Scientist: How does a nanobody grip a surface where acidic side chains, which favor water, sit beside hydrophobic ones and a stretch of exposed backbone? That is the problem at this helix-and-loop site on a glyoxalase/fosfomycin resistance/dioxygenase domain-containing protein from Bacillota.

The target is: MILGVHHISFIVSSEKCVEFYKILGFTEFYRKERAYDLIILLEGYGIQLELFVDPRHPKRAEAMDEPLGLRHMAFKVANIECEIERLSNACNLQLDHELQVDKISADWIGERYVFIRDLDGNVVELHE

The starting nanobody is: EVQLVESGGGLVQPGGSLRLSCAASGFTSALYIMAWFRQAPGKEREGVSGISSHDGTTYYADSVKGRFTISSDNAKNTVYLQMNSLRPEDTAVYYCARGPFSLEVSLVASQFKYWGKGTLVTVSS

Predicted complex (target, then binder):
Amino acid sequence: MILGVHHISFIVSSEKCVEFYKILGFTEFYRKERAYDLIILLEGYGIQLELFVDPRHPKRAEAMDEPLGLRHMAFKVANIECEIERLSNACNLQLDHELQVDKISADWIGERYVFIRDLDGNVVELHE
Amino acid sequence: EVQLVESGGGLVQPGGSLRLSCAASGFTSALYIMAWFRQAPGKEREGVSGISSHDGTTYYADSVKGRFTISSDNAKNTVYLQMNSLRPEDTAVYYCARGPFSLEVSLVASQFKYWGKGTLVTVSS
């Protein structure tokens, strides 16, 4: 019997990109240096993130050139504008980084969502 | 590279009008605050007006309400300040500024990360 989602795994270019996910509310609980990369495990919201820190990987493709496969994670939020304000301030103060935020839109059934991007351009969705 | 470029400053008589423009380039976020600040000689930079990219909500300092209008043309990535009924105390260098989105715009300079070089407005007889 499947009991839930255990983790989501992806590659980031730097530890600064890992800090972005800590700003989202994840907490680091494990790390391991390997010869060619750094593995960092984060936990939050009932799931784990398995992040491979490895700058050798190519950048994620643009939306119109996306390969088949997973597109992004979506997080449920109470209010999009409040989260964007919180995240923008934290990214500016802690990472010296301007949060990349798309226009707030409505999904297929009229619920609001917005795309933001981590420091490597990976899309994160905030969904009400 | 991100860049903000102001234009439209000049010399005008009291009661006259000017329209300032701020062209933005290199920015990728769709949610942000654009603002105009001004600085007269010997004074601190002060907020004049702001506009949210999210919903077009505008903000004005009390000293300019009813005389100045901020607007934007998102297709041209340009923000405007229409200044009417100008007074000698409006004489200043006017700066375009861009900051992160916020629920309530505080026209405080420390909240804005990006700045143009400024354009001089002189109001005198």

Colleague: Every structure and binding effect we discuss is computed, not measured. Numbering runs sequentially along each chain, with no antibody scheme.

Scientist: The first candidate is H54W, in the binder's CDR2. What does it do?

Colleague: The histidine rests against target E81 and hydrogen-bonds to it. Tryptophan is expected to reduce affinity, so the start remains the baseline. No reliable binding arrangement emerges; the larger ring may not fit beside the helix.

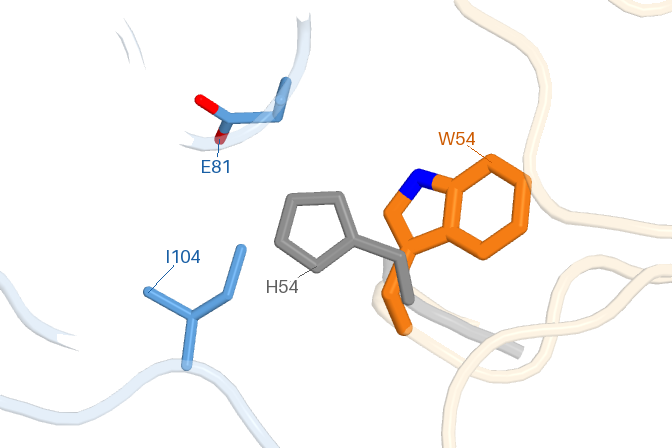
H54W is shown near target E81 and I104, with the old side chain gray, the new one orange and target residues blue. Dashes in these pictures mark polar contacts in a single prediction; the discussion ignores those that don't recur across predictions.

Scientist: What about S102L/K113G, both in CDR3?

Colleague: The serine grazes target E85, and the lysine forms a salt bridge with target D96. This candidate is expected to be a weaker binder and is dropped. Its placement is uncertain, and either leucine's bulk or glycine's flexibility could be responsible.

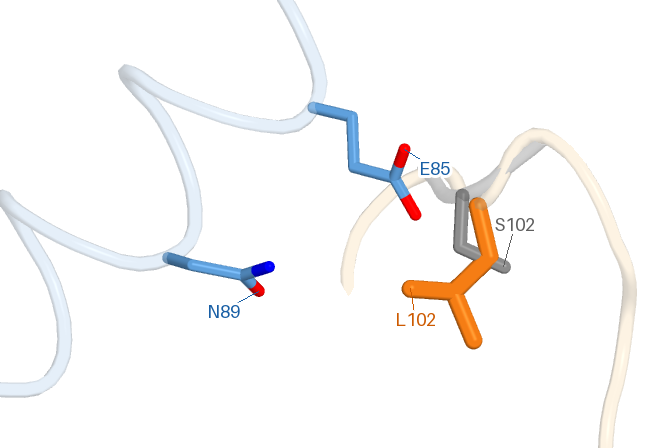
S102L is shown with target E85 and N89.

Scientist: And L31F/S52R?

Colleague: In CDR1, the leucine lies against target I84, V101 and I104, while the CDR2 serine has no lasting contact. The pair is expected to enhance affinity and becomes the baseline. Phenylalanine meets the same hydrophobic patch and may fill it better, whereas arginine finds no steady partner, though neither mutation is tested alone. Elsewhere, binder F101 gains contact with target E85, and binder K113 hydrogen-bonds to the backbone of target D96. Binder H54 and Y114 lose their hydrogen bonds to the target.

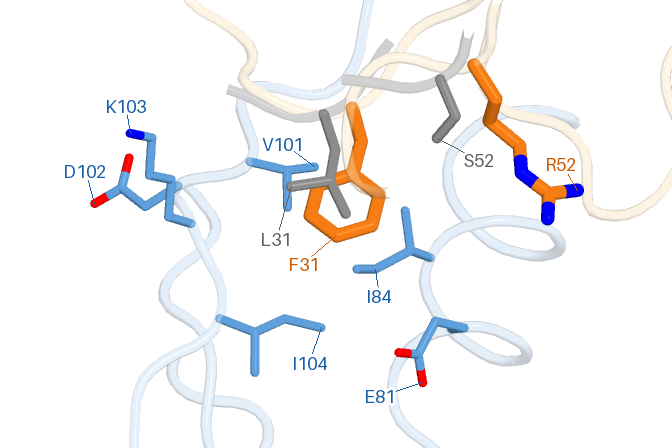
L31F/S52R is shown with target residues including I84, V101 and I104.

Scientist: What follows from F31L/E104K?

Colleague: The phenylalanine covers that patch, and the CDR3 glutamate only brushes target E85. The combination is predicted to be damaging, so the baseline holds. Leucine reaches the same patch and lysine still brushes E85, but binder R98 loses its salt bridge to target E98, even as binder Y114 regains its hydrogen bond there. This fits a preference for phenylalanine at 31, although the lysine may contribute.

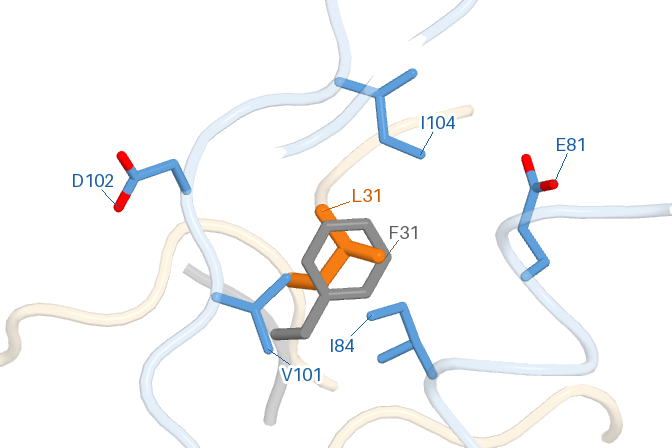
F31L is shown with target residues including I84, V101 and I104.

Scientist: How does T28K/V105I fare?

Colleague: The CDR1 threonine leans on target Q100; the CDR3 valine has no steady partner. Predicted affinity is about the same, and neither mutation is kept. Lysine retains Q100 and adds a salt bridge to target E62, while isoleucine stays uninvolved. Binder S102 loses the hydrogen bond it makes to target E85 in the baseline, which may offset the gain.

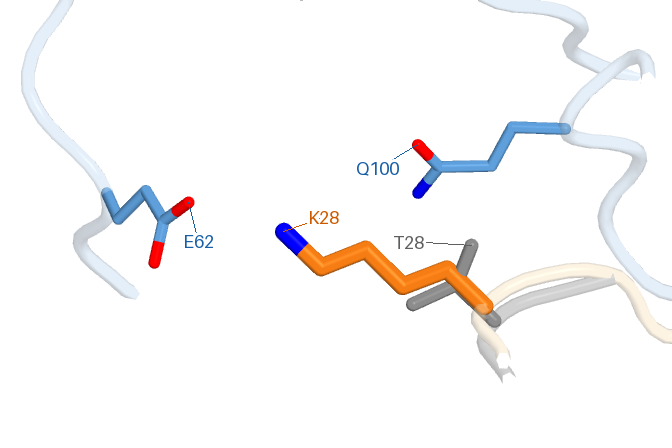
T28K is shown with target E62 and Q100.

Scientist: Suppose the mutations are S29F/L103N.

Colleague: In CDR1, the serine hydrogen-bonds to the backbone of target L99 and V101. In CDR3, the leucine contacts target E81, C82 and E85, and its backbone bonds to E85. The result is expected to be a far weaker binder and is set aside. There is no dependable pose, but losing either the hydroxyl or the nonpolar cover over the helix could explain it.

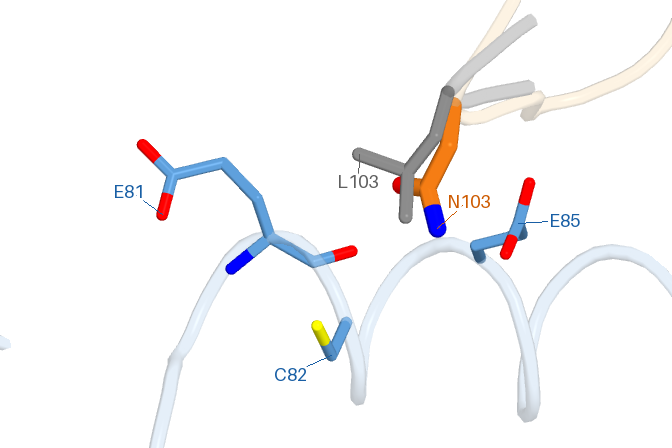
L103N is laid onto the baseline pose beside target E81, C82 and E85.

Scientist: What of F31Y/L103D?

Colleague: These binder residues cover the hydrophobic patch and the helix, respectively. Together the mutations are expected to reduce affinity sharply, leaving the baseline in place. New contacts cannot be assigned. Aspartate probably clashes electrostatically with target E81 and E85, and tyrosine may push a hydroxyl into nonpolar surroundings.

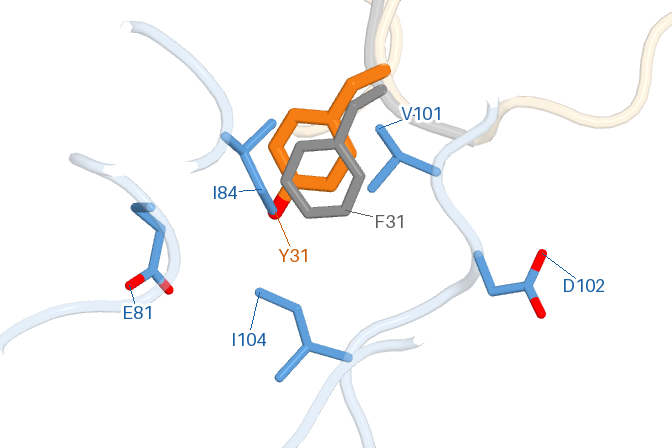
F31Y is shown with target residues including E81, I84, V101 and I104.

Scientist: And S102W alone?

Colleague: The serine hydrogen-bonds to target E85. Replacing it with tryptophan is predicted to be severely damaging, so serine stays. No convincing pose results, but here a single mutation is responsible. The position seems to need a small side chain, a hydroxyl for E85, or both.

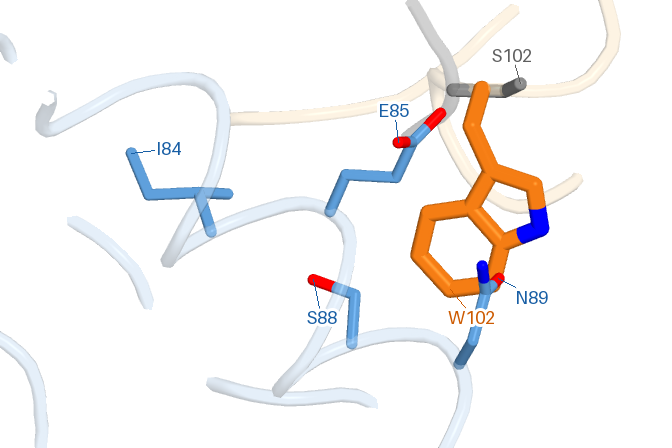
S102W is laid onto the baseline pose near target I84, E85, S88 and N89.

Scientist: What happens with K113A?

Colleague: The lysine makes a salt bridge to target D96 and a hydrogen bond to its backbone. Alanine is predicted to be advantageous and joins the baseline. It merely skims target N92, but binder T28 gains a hydrogen bond to target Q100, and binder S29 settles against target E98. Perhaps the salt bridge is worth little once shedding water is paid for, and a shorter side chain lets CDR1 seat better.

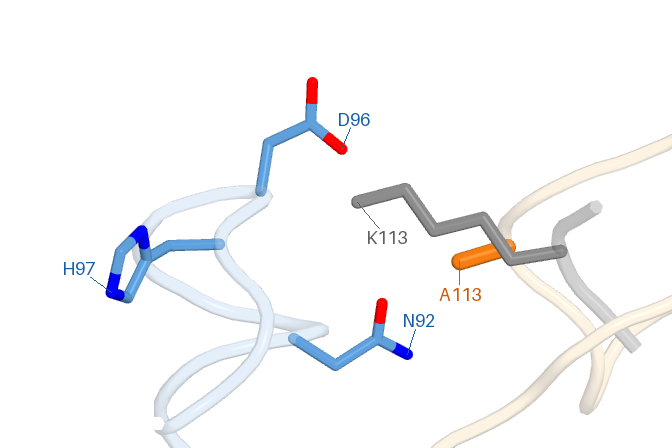
K113A is shown with target N92, D96 and H97.

Scientist: How about H54N/G99R, in CDR2 and CDR3?

Colleague: Neither residue touches the target consistently in this baseline. The candidate is expected to be a stronger binder, and both mutations carry forward. Asparagine remains free and arginine just reaches target N89. However, binder P100 now rests on N89 and the backbone of binder F101 hydrogen-bonds to it, while binder T28 loses its hydrogen bond and binder L103 leaves target C82. Replacing glycine may reshape CDR3 favorably, though the two effects cannot be separated.

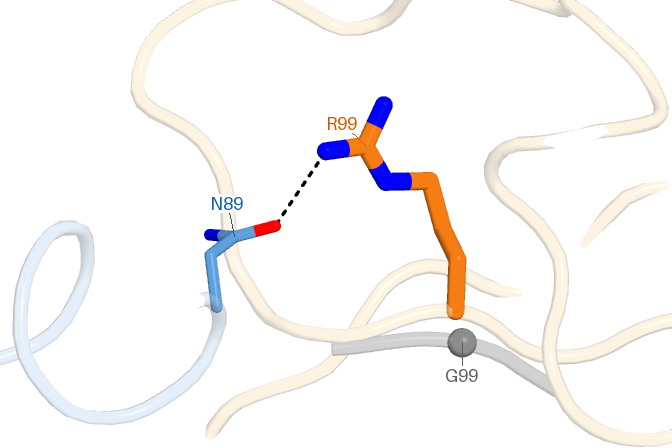
G99R is shown with target N89.

Scientist: What does T28N/Y114F do?

Colleague: The threonine sits against target Q100, and the CDR3 tyrosine against target E98. The pair is predicted to be tolerated, without a gain that would change the baseline. Asparagine keeps Q100, while phenylalanine hardly reaches E98, suggesting that the tyrosine's contact contributes little.

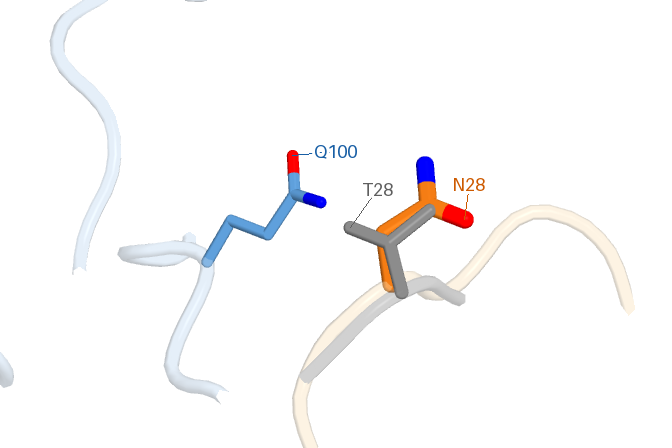
T28N is shown with target Q100.

Scientist: And T28V/V108I?

Colleague: Again the threonine touches target Q100; the CDR3 valine has no regular contact. Expected affinity hardly moves, so the baseline stands. Binder V28 contacts target E98 and Q100, and the isoleucine finds no partner. The backbones of binder V28 and S29 now hydrogen-bond to E98, while S29 loses its bond to target V101, plausibly an even trade.

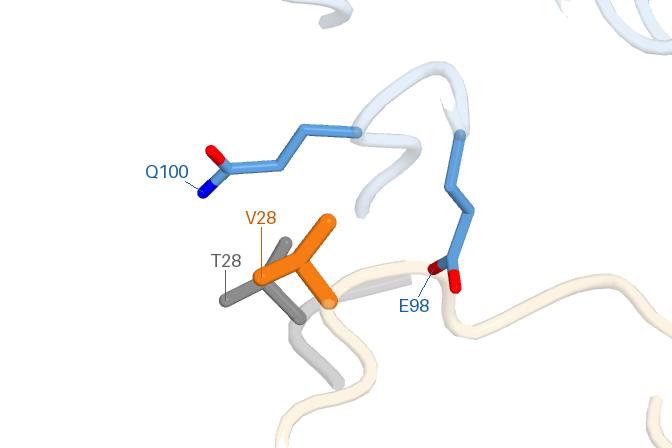
T28V is shown with target E98 and Q100.

Scientist: What about the CDR1 neighbors, S29A/A30L?

Colleague: The serine touches target E98 and bonds to the backbone of target L99 and V101. The alanine pairs backbone to backbone with V101 and lies against target D102 and K103. This candidate is expected to reduce affinity greatly and is discarded. Leucine preserves position 30's contacts, but alanine at 29 keeps only E98. The missing hydroxyl is the likeliest cause, although strain from leucine cannot be excluded.

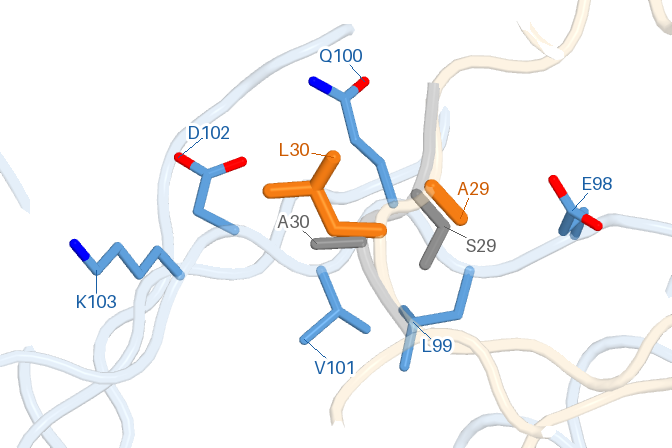
S29A/A30L is shown along the target loop from E98 to K103.

Scientist: What does T28V do by itself?

Colleague: Starting from the threonine on target Q100, the mutation is predicted to be neutral and is not adopted. Valine keeps Q100, and the same exchange of hydrogen bonds appears, so that shift does not require V108I. The hydroxyl at binder position 28 seems dispensable.

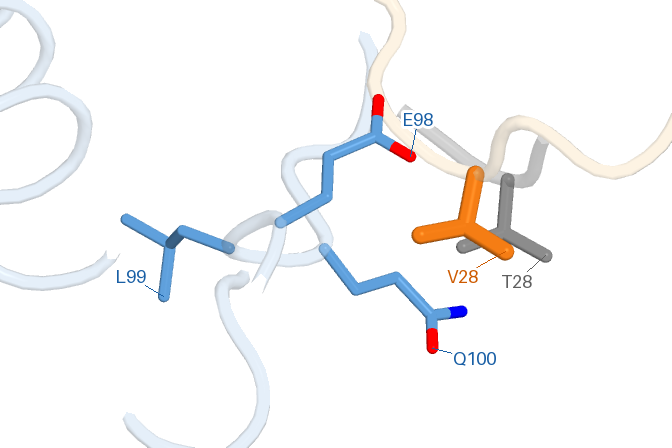
T28V is shown with target E98, L99 and Q100.

Scientist: And G56D, in CDR2?

Colleague: The glycine has no stable contact with the target. No appreciable change in affinity is expected, and the baseline keeps it. Aspartate makes no contact either, probably lying too far from the target's acids to be repelled.

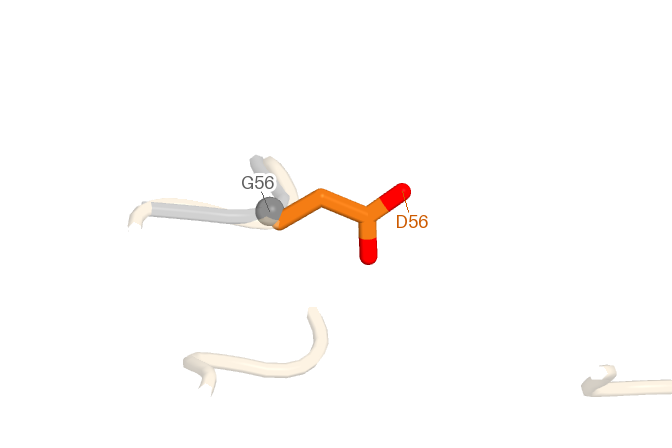
G56D is shown with no target residue close enough to draw.

Scientist: How does S102N/L103V compare?

Colleague: The serine and the leucine's backbone both hydrogen-bond to target E85, and the leucine lies across target E81 and E85. The pair is predicted to be highly damaging and is not kept. Its binding geometry is unresolved. Asparagine may be too large for its position, or the shorter, beta-branched valine may cover the helix poorly.

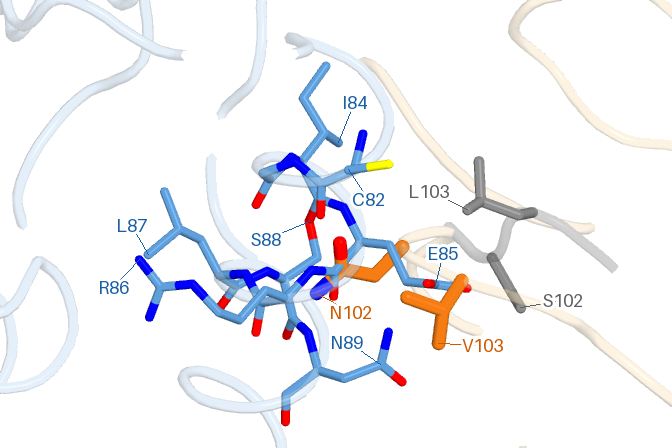
S102N/L103V is laid onto the baseline pose along target residues C82 to N89.

Scientist: Which design comes out best overall?

Colleague: The one carrying L31F/S52R/H54N/G99R/K113A, which is expected to be a much stronger binder than the start and has a confidently modelled interface.

Its sequence is: EVQLVESGGGLVQPGGSLRLSCAASGFTSAFYIMAWFRQAPGKEREGVSGIRSNDGTTYYADSVKGRFTISSDNAKNTVYLQMNSLRPEDTAVYYCARRPFSLEVSLVASQFAYWGKGTLVTVSS

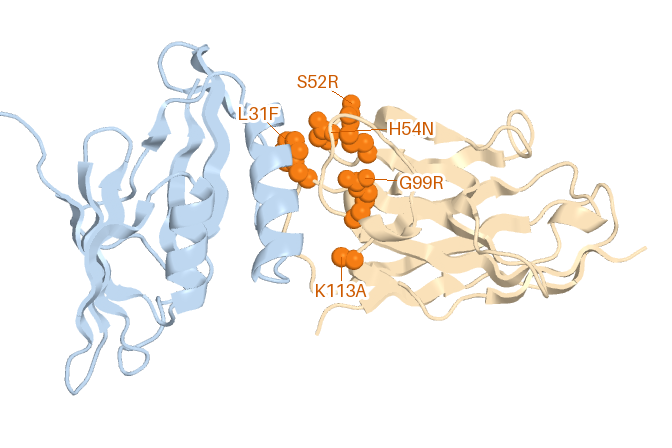
The whole final complex is shown with the target pale blue, the binder pale orange and side chains that differ from the start as orange spheres.

Scientist: So what does this target want from a binder?

Colleague: The predictions favor a CDR1 that hydrogen-bonds to the target loop's backbone, through the hydroxyl of binder S29 and the backbone of A30, with phenylalanine at 31 covering target I84, V101 and I104. In CDR3, they favor nonpolar P100, F101 and L103 along the target helix, and a small serine at 102 bonding to target E85. Binder R98 supplies a positive charge for target E98.

Salt bridges are not automatically rewarded: alanine is preferred to lysine at binder position 113, and lysine at the permissive position 28 brings no evident gain. The predictions argue against tryptophan at binder positions 54 and 102. With less certainty, because those mutations come in pairs, they also argue against removing the hydroxyl at 29 or replacing the leucine at 103 with a polar, acidic or shorter side chain.